# Nanobody edits against prefoldin subunit beta

Target, prefoldin subunit beta: MDNPNTQDIQALVQELQLARNQIQTVSTQINEISLTLESLSKQDKNRPVFRAVGNLLLEVDDRDELVNELSTSKETFESHLQRMVERENELRSQYDSVVSSME

Starting nanobody, numbered sequentially along its chain: EVQLVESGGGVVQPGRSLRLSCAASGFTFSDYYMHWVRQAPGKGLEWIGNINTGGSTNYNPSLKSLVTISRDDSTNTLYLQMNSLRAEDTAIYYCARGVPILGGLGYNLLLSWGKGTLVTVSS

Computed backbone of the complex, before any changes:
Amino acid sequence: MDNPNTQDIQALVQELQLARNQIQTVSTQINEISLTLESLSKQDKNRPVFRAVGNLLLEVDDRDELVNELSTSKETFESHLQRMVERENELRSQYDSVVSSME
Amino acid sequence: EVQLVESGGGVVQPGRSLRLSCAASGFTFSDYYMHWVRQAPGKGLEWIGNINTGGSTNYNPSLKSLVTISRDDSTNTLYLQMNSLRAEDTAIYYCARGVPILGGLGYNLLLSWGKGTLVTVSS
């Protein structure tokens, strides 16, 4: 039979792992957007860019609009990442408090 | 510089199989979705399918039984296996680098294209 501190620690560890997984996922997405923006800035004007939507290929007519859309999305994901990092820090502090209280 | 070089095209008889390759350089191949696209004479571009960073594939439903896409991240190579080729499979076959975008519509951008390799299916 688990004591209450053991259950609190187990729950915190599980929440910490979930938070870390979410941070890694969002960080990967930010990195992909950053690589895309860099590639677009260097793209030859004569080389078309397509959106793949299902099995359809749709040519991008306005690359400046695409860059703006991607930049806005990146800012949104960066804001989410900041909030996720703050949540992880809170969970770490709670974990440390529970562990310290077991002396 | 990003480079994609398709190879393996040529003249083949109907009913035969053919494996196309795409050699990639100038980017971290394992970080990207990769796509195959083809264009038959006088026709528009037709998406064949893609393969994600984890190796999972999605195919155009009309081609699903005829094609298999694979990748080898250790050699930066994308493959297209085509079976039971028909005259209507005559086309220029292109590989393309794609990036999934999470902001908004959830589509892939195809940013870089090879020059293509011609496959002619005739008796």

All structures and effects on binding here are a model's predictions, not measurements.

## CDR3 along the helices and strand

The first candidate carries Y33->D + Y59->S + G103->L + L111->Y, and its predicted engagement of the target is greatly improved over the start. In CDR3, G103 only grazes target S73 and F77, whereas leucine rests against target E69 and S73. Y111 keeps the old leucine's contacts with target T36 and V49 and adds S39, giving up L40 and a backbone hydrogen bond to Q43. Binder positions 33 (CDR1) and 59 (CDR2) make no steady contact before or after, so the larger CDR3 side chains are the likelier contributors, though no edit is isolated. This becomes the working design.

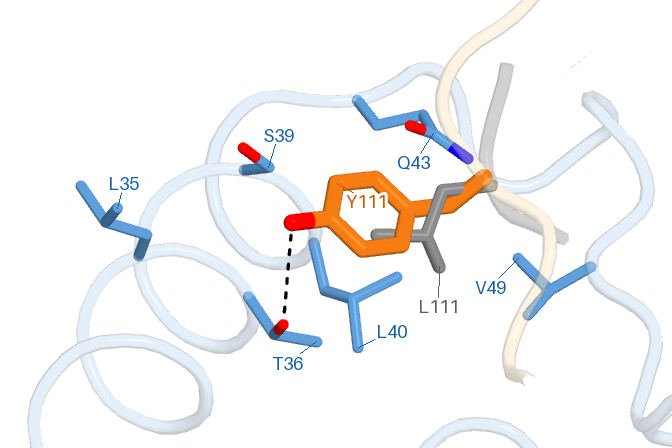
L111->Y near target T36, S39 and V49, with the old side chain gray, the new one orange and target residues blue. Dashes in these pictures mark polar contacts in a single prediction; a bond that most other predictions lack is treated as absent in the text.

After N108->Y in CDR3, binding is tentatively predicted to be much weaker than in the working design. Both residues form the same backbone-to-backbone hydrogen bond with target strand residue A52, so the contacts do not explain the loss. N108 stays.

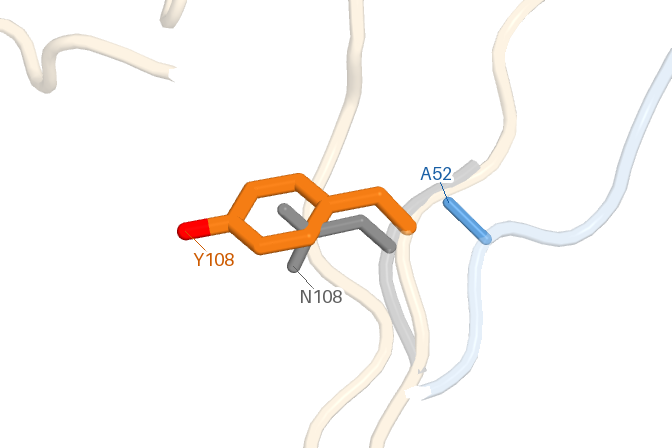
N108->Y beside target A52.

Computationally, the candidate carrying L103->I binds better than the working design. Leucine lies against target E69 and S73, while isoleucine keeps only S73. Isoleucine branches closer to the backbone and may steady the loop against this helix, although the contacts alone do not show why it helps. The working design now includes I103.

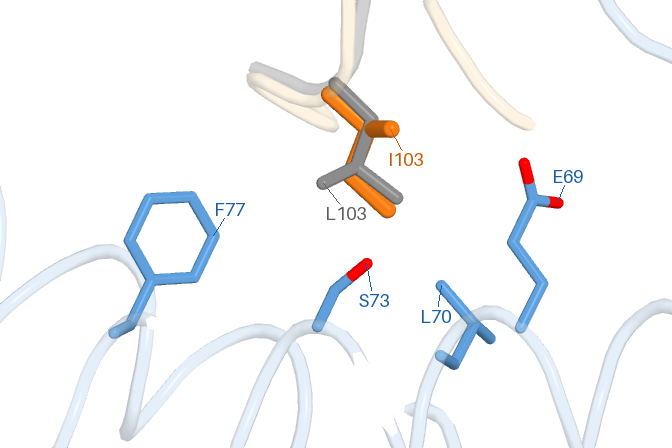
L103->I beside target E69, L70, S73 and F77.

The predicted effect of Y32->H + L102->G + Y107->D + Y111->H is strongly detrimental. In CDR1, H32 preserves the hydrogen bond and packing with target E32. In CDR3, G102 loses leucine's packing and backbone hydrogen bond with target Q29, and H111 covers target T36 and V49 but not S39 and L40, which Y111 also reaches in the working design. D107 trades packing on target R51 for a salt bridge, and binder I101 gains contact with that arginine. These gains apparently cannot offset the losses, and the edits are dropped.

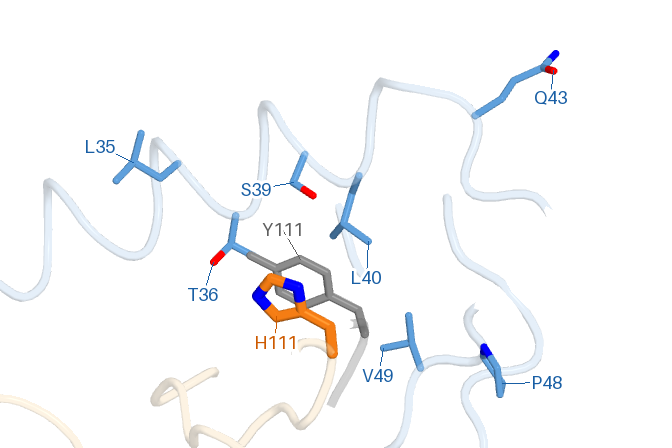
Y111->H among target T36, S39, L40 and V49.

As far as predicted binding goes, I101->V + I103->F + Y107->R + L110->D is very harmful. The original CDR3 residues touch target L70, S73, R51 and A52, respectively, but this candidate cannot be placed reliably on the target. Arginine might repel target R51, and aspartate might bury a charge against the strand, but neither idea is tested alone. The working design stands.

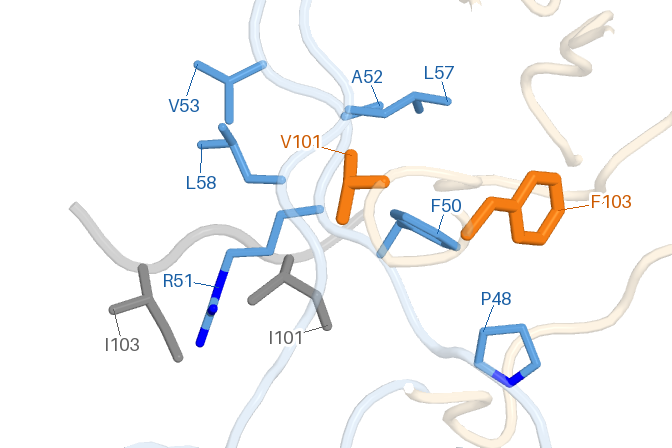
I101->V + I103->F laid onto the earlier design's pose, with target F50, R51, A52 and V53.

Within CDR3, P100->I + I103->G + N108->E + Y111->L sharply lowers predicted affinity. I100 loses proline's contacts with target Q29 and E32, G103 leaves target S73, and L111 merely brushes target S39 and Q43. Binder L102 also loses its backbone hydrogen bond to target Q29. E108 keeps the backbone bond to target A52 and binder Y107 gains target V53, so the damage seems concentrated on the helices. None of these edits is kept.

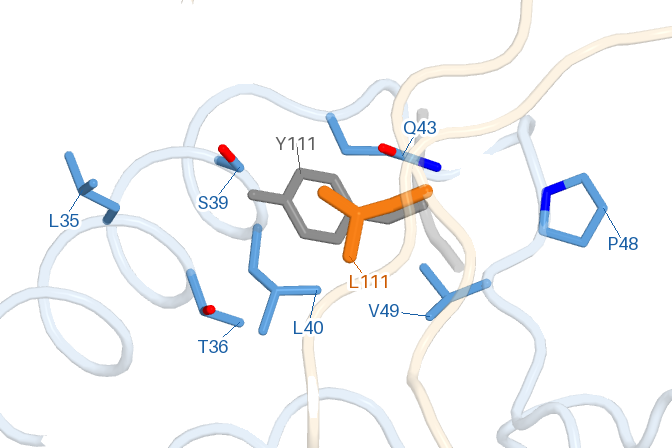
Y111->L near target T36, S39, Q43 and V49.

## Around target A52

With L110->F alone, modelled engagement falls far below that of the working design. Binder L110 pairs its backbone with target F50 and sets its side chain against target A52, whereas the phenylalanine candidate has no dependable bound structure. A rigid ring may be too bulky where two backbones must lie close together. L110 stays.

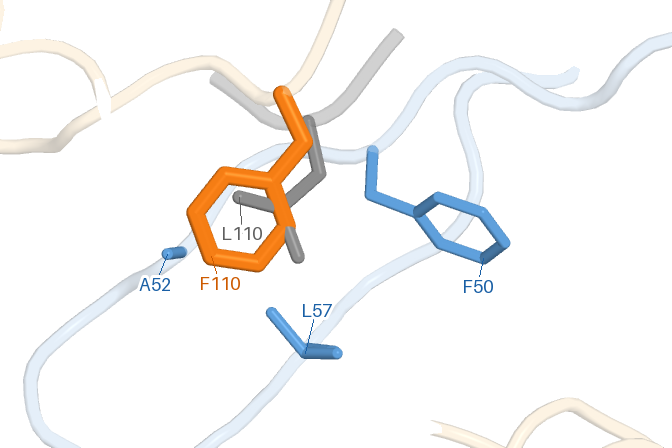
L110->F beside target F50, A52 and L57.

Binding after L110->M is also expected to be much weaker. Again no trustworthy arrangement emerges, so the contacts with target F50 and A52 cannot be compared. Methionine is hydrophobic and close to leucine in size, so bulk alone cannot explain both results. The site probably favors leucine's compact, branched shape, which the working design retains.

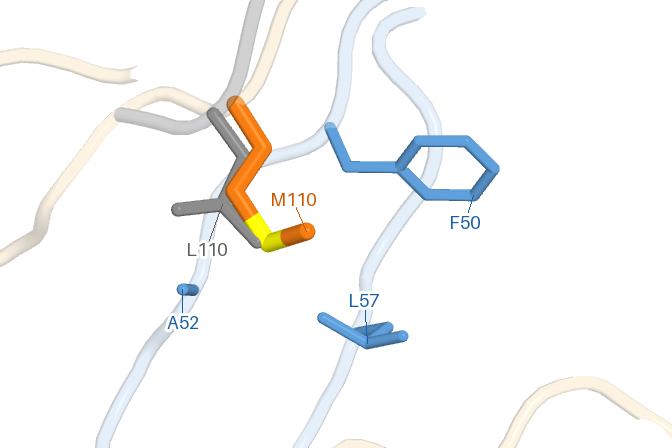
L110->M with target F50, A52 and L57.

Computationally, the candidate carrying H35->F in CDR1 binds comparably to the working design. Histidine hardly reaches target A52, while phenylalanine settles against it. A nonpolar ring suits alanine's methyl group, but the added contact brings no clear benefit, and H35 stays.

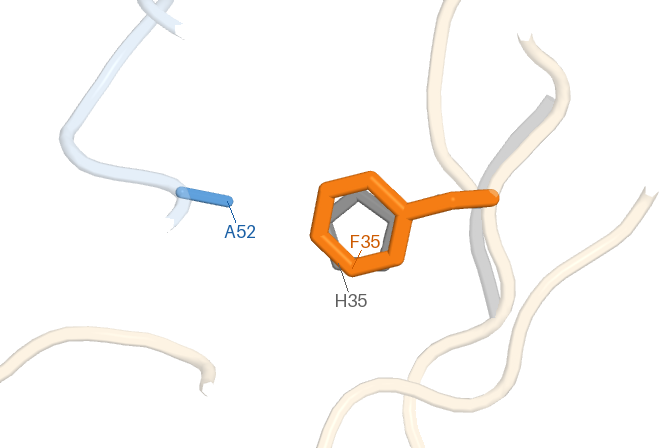
H35->F next to target A52.

## CDR1 and target E32

The predicted effect of Y32->N is detrimental. The binder's tyrosine both lies against target E32 and hydrogen-bonds to it, while the shorter asparagine makes no lasting contact. Binder R97 gains a salt bridge to that glutamate, and framework V37 loses contact with target L57. Tyrosine's reach and ring surface seem to be worth more than the new charge pair, so it remains.

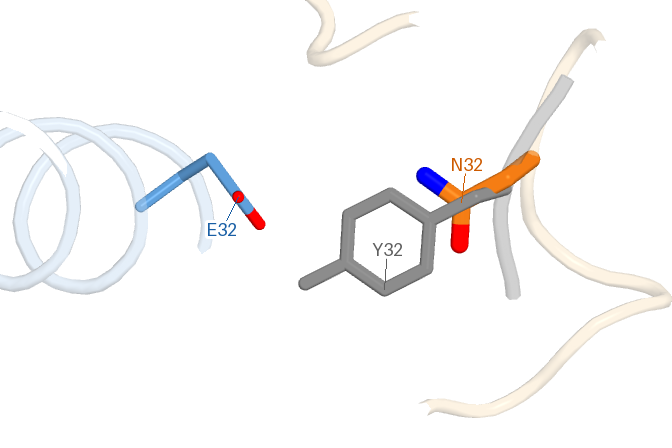
Binder Y32->N beside target E32.

## CDR3 where helix meets strand

For predicted binding, L109->F is highly unfavorable. The binder's leucine touches both V49 on the target's strand and L66 on a target helix, but with phenylalanine the model cannot settle on a complex. The space between those elements may not admit a broad, flat ring. L109 is retained.

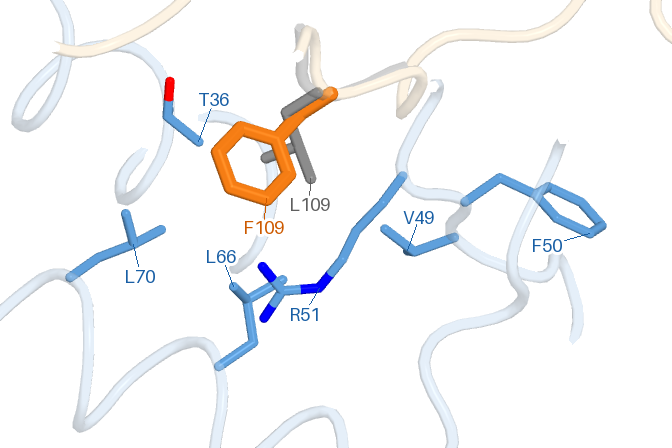
L109->F among target V49, R51, L66 and L70.

Within CDR3, V99->S + I103->F + Y107->P + Y111->L greatly decreases computed affinity. In the working design these positions meet target E32, S73, R51 and the patch around T36, respectively. The candidate's placement is too uncertain to give new contacts. Serine offers less nonpolar surface, and proline may distort the backbone just before the strand pairing, but no single edit can be blamed. All are discarded.

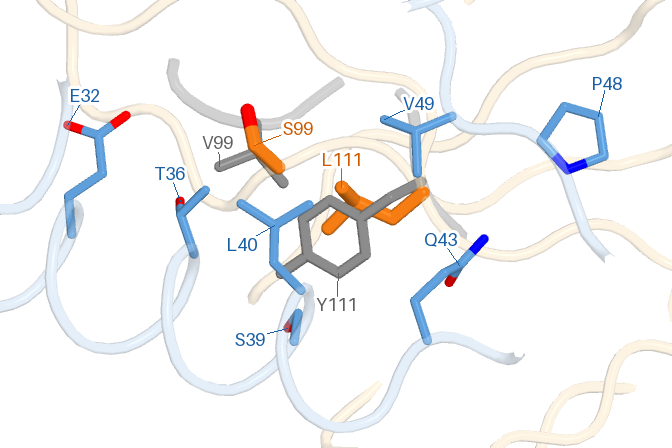
Y111->L + V99->S with target E32, T36, S39 and V49.

With I103->F + Y107->I + L110->D + Y111->I, predicted engagement is greatly reduced. No reliable complex forms in the model. The edits alter the side chain at target S73, remove the rings lying on target R51 and around T36, and put a charge in the segment that pairs with target F50. Any of these could contribute, and the working design is unchanged.

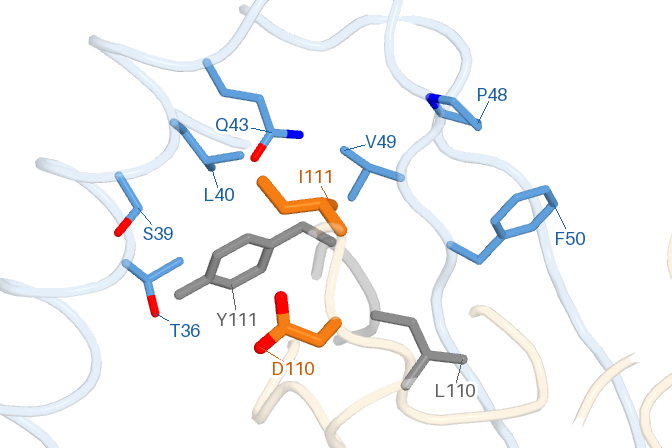
Y111->I + L110->D laid onto the earlier design's pose, near target T36, L40, V49 and F50.

Binding after I101->Y is tentatively predicted to drop steeply. Binder I101 makes a hydrophobic contact with target L70, while the tyrosine candidate finds no convincing position. A longer side chain with a polar tip may fit poorly against this part of the helix. I101 stays.

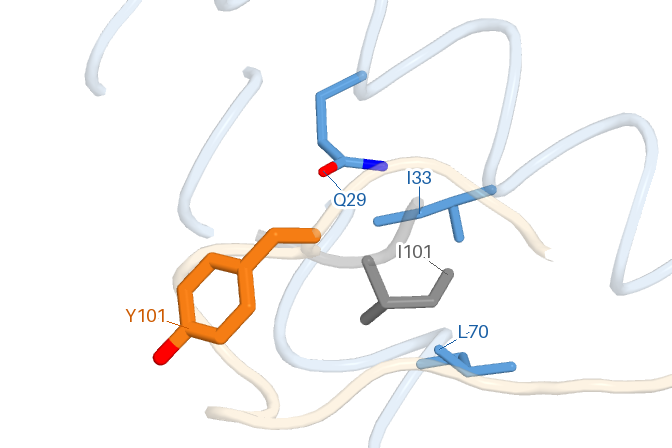
I101->Y laid onto the earlier design's pose, near target Q29, I33 and L70.

Computationally, the candidate carrying only Y111->L binds far less well than the working design. Tyrosine spans target T36, S39, L40 and V49, and restoring the starting leucine leaves the complex uncertain. This isolates binder position 111 and suggests that tyrosine's broad ring links helix and strand better than a smaller side chain can in this loop. Y111 is kept.

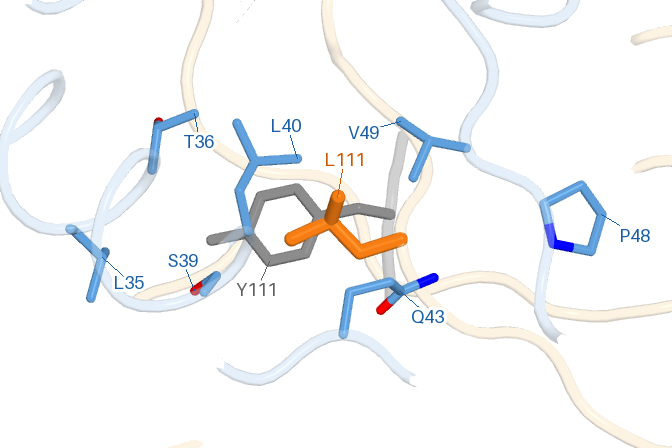
Y111->L among target T36, S39, L40 and V49.

The modelled effect of D33->Y + I103->F + L105->I + Y111->L is strongly unfavorable. Binder positions 33 and 105 still make no steady contact, and F103 reaches target F77 as well as S73. L111 keeps target L40 and V49 and gains a backbone hydrogen bond to Q43, but loses T36 and S39. Binder Y32 and V99 both leave target E32, while new contacts join binder Y32, N60 and Y107 to target S39, N55 and R51, respectively. The interface appears to shift without recovering what it loses, and the edits are set aside.

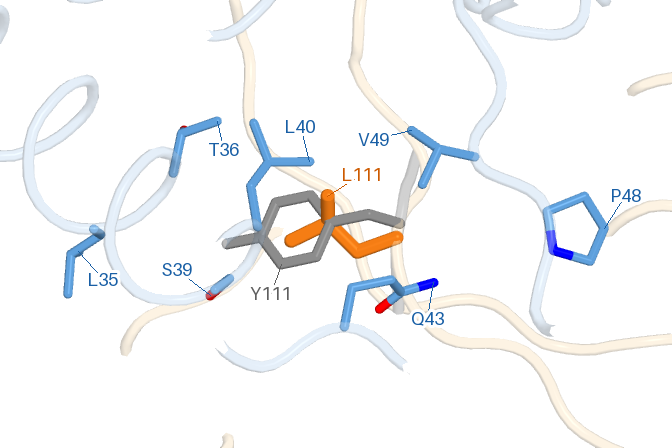
Y111->L near target T36, L40, Q43 and V49.

As far as predicted binding goes, N52->D + Y107->I + N108->E + Y111->L is severely detrimental. Binder N52, in CDR2, has no steady contact to lose, whereas Y107 and N108 engage target R51 and A52. The candidate has no reliable placement to compare. Y111->L is damaging alone and could account for the result, so little can be concluded about the other edits. None is carried forward.

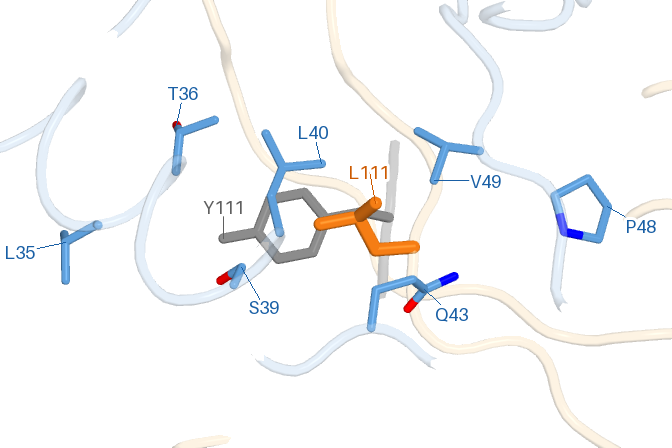
Y111->L beside target T36, S39, P48 and V49.

## What this target wants from a binder

The best design overall carries Y33->D + Y59->S + G103->I + L111->Y. It is predicted to bind far better than the start, with a confidently modelled interface.

Final sequence: EVQLVESGGGVVQPGRSLRLSCAASGFTFSDYDMHWVRQAPGKGLEWIGNINTGGSTNSNPSLKSLVTISRDDSTNTLYLQMNSLRAEDTAIYYCARGVPILIGLGYNLLYSWGKGTLVTVSS

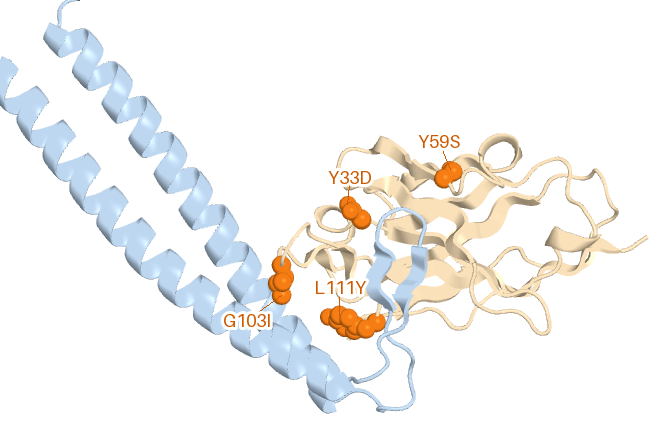
The final complex, with the target pale blue, the binder pale orange and side chains that differ from the start as orange spheres.

The predictions favor a CDR3 that pairs with the target's strand while covering the neighboring helices. Binder N108 and L110 make the backbone bonds to target A52 and F50, and their side chains matter too. The preferred residues are leucines at 109 and 110, a tyrosine at 111 across target T36, S39, L40 and V49, and isoleucines at 101 and 103 against target L70 and S73.

Around this core, the predictions favor a hydrogen-bonding ring at binder position 32, facing target E32. Binder V99, P100 and L102 cover target Q29 and E32 between them, and binder Y107 lies on target R51, though none of these four is edited alone. Framework V37, L45, W47 and W113 add hydrophobic support around target F50 and L57.

The predictions argue against aromatic replacements at binder positions 101, 108, 109 and 110, against even methionine at 110, and against a smaller side chain at 111. An added contact or salt bridge does not by itself improve predicted binding, which seems to depend more on preserving the close fit of CDR3.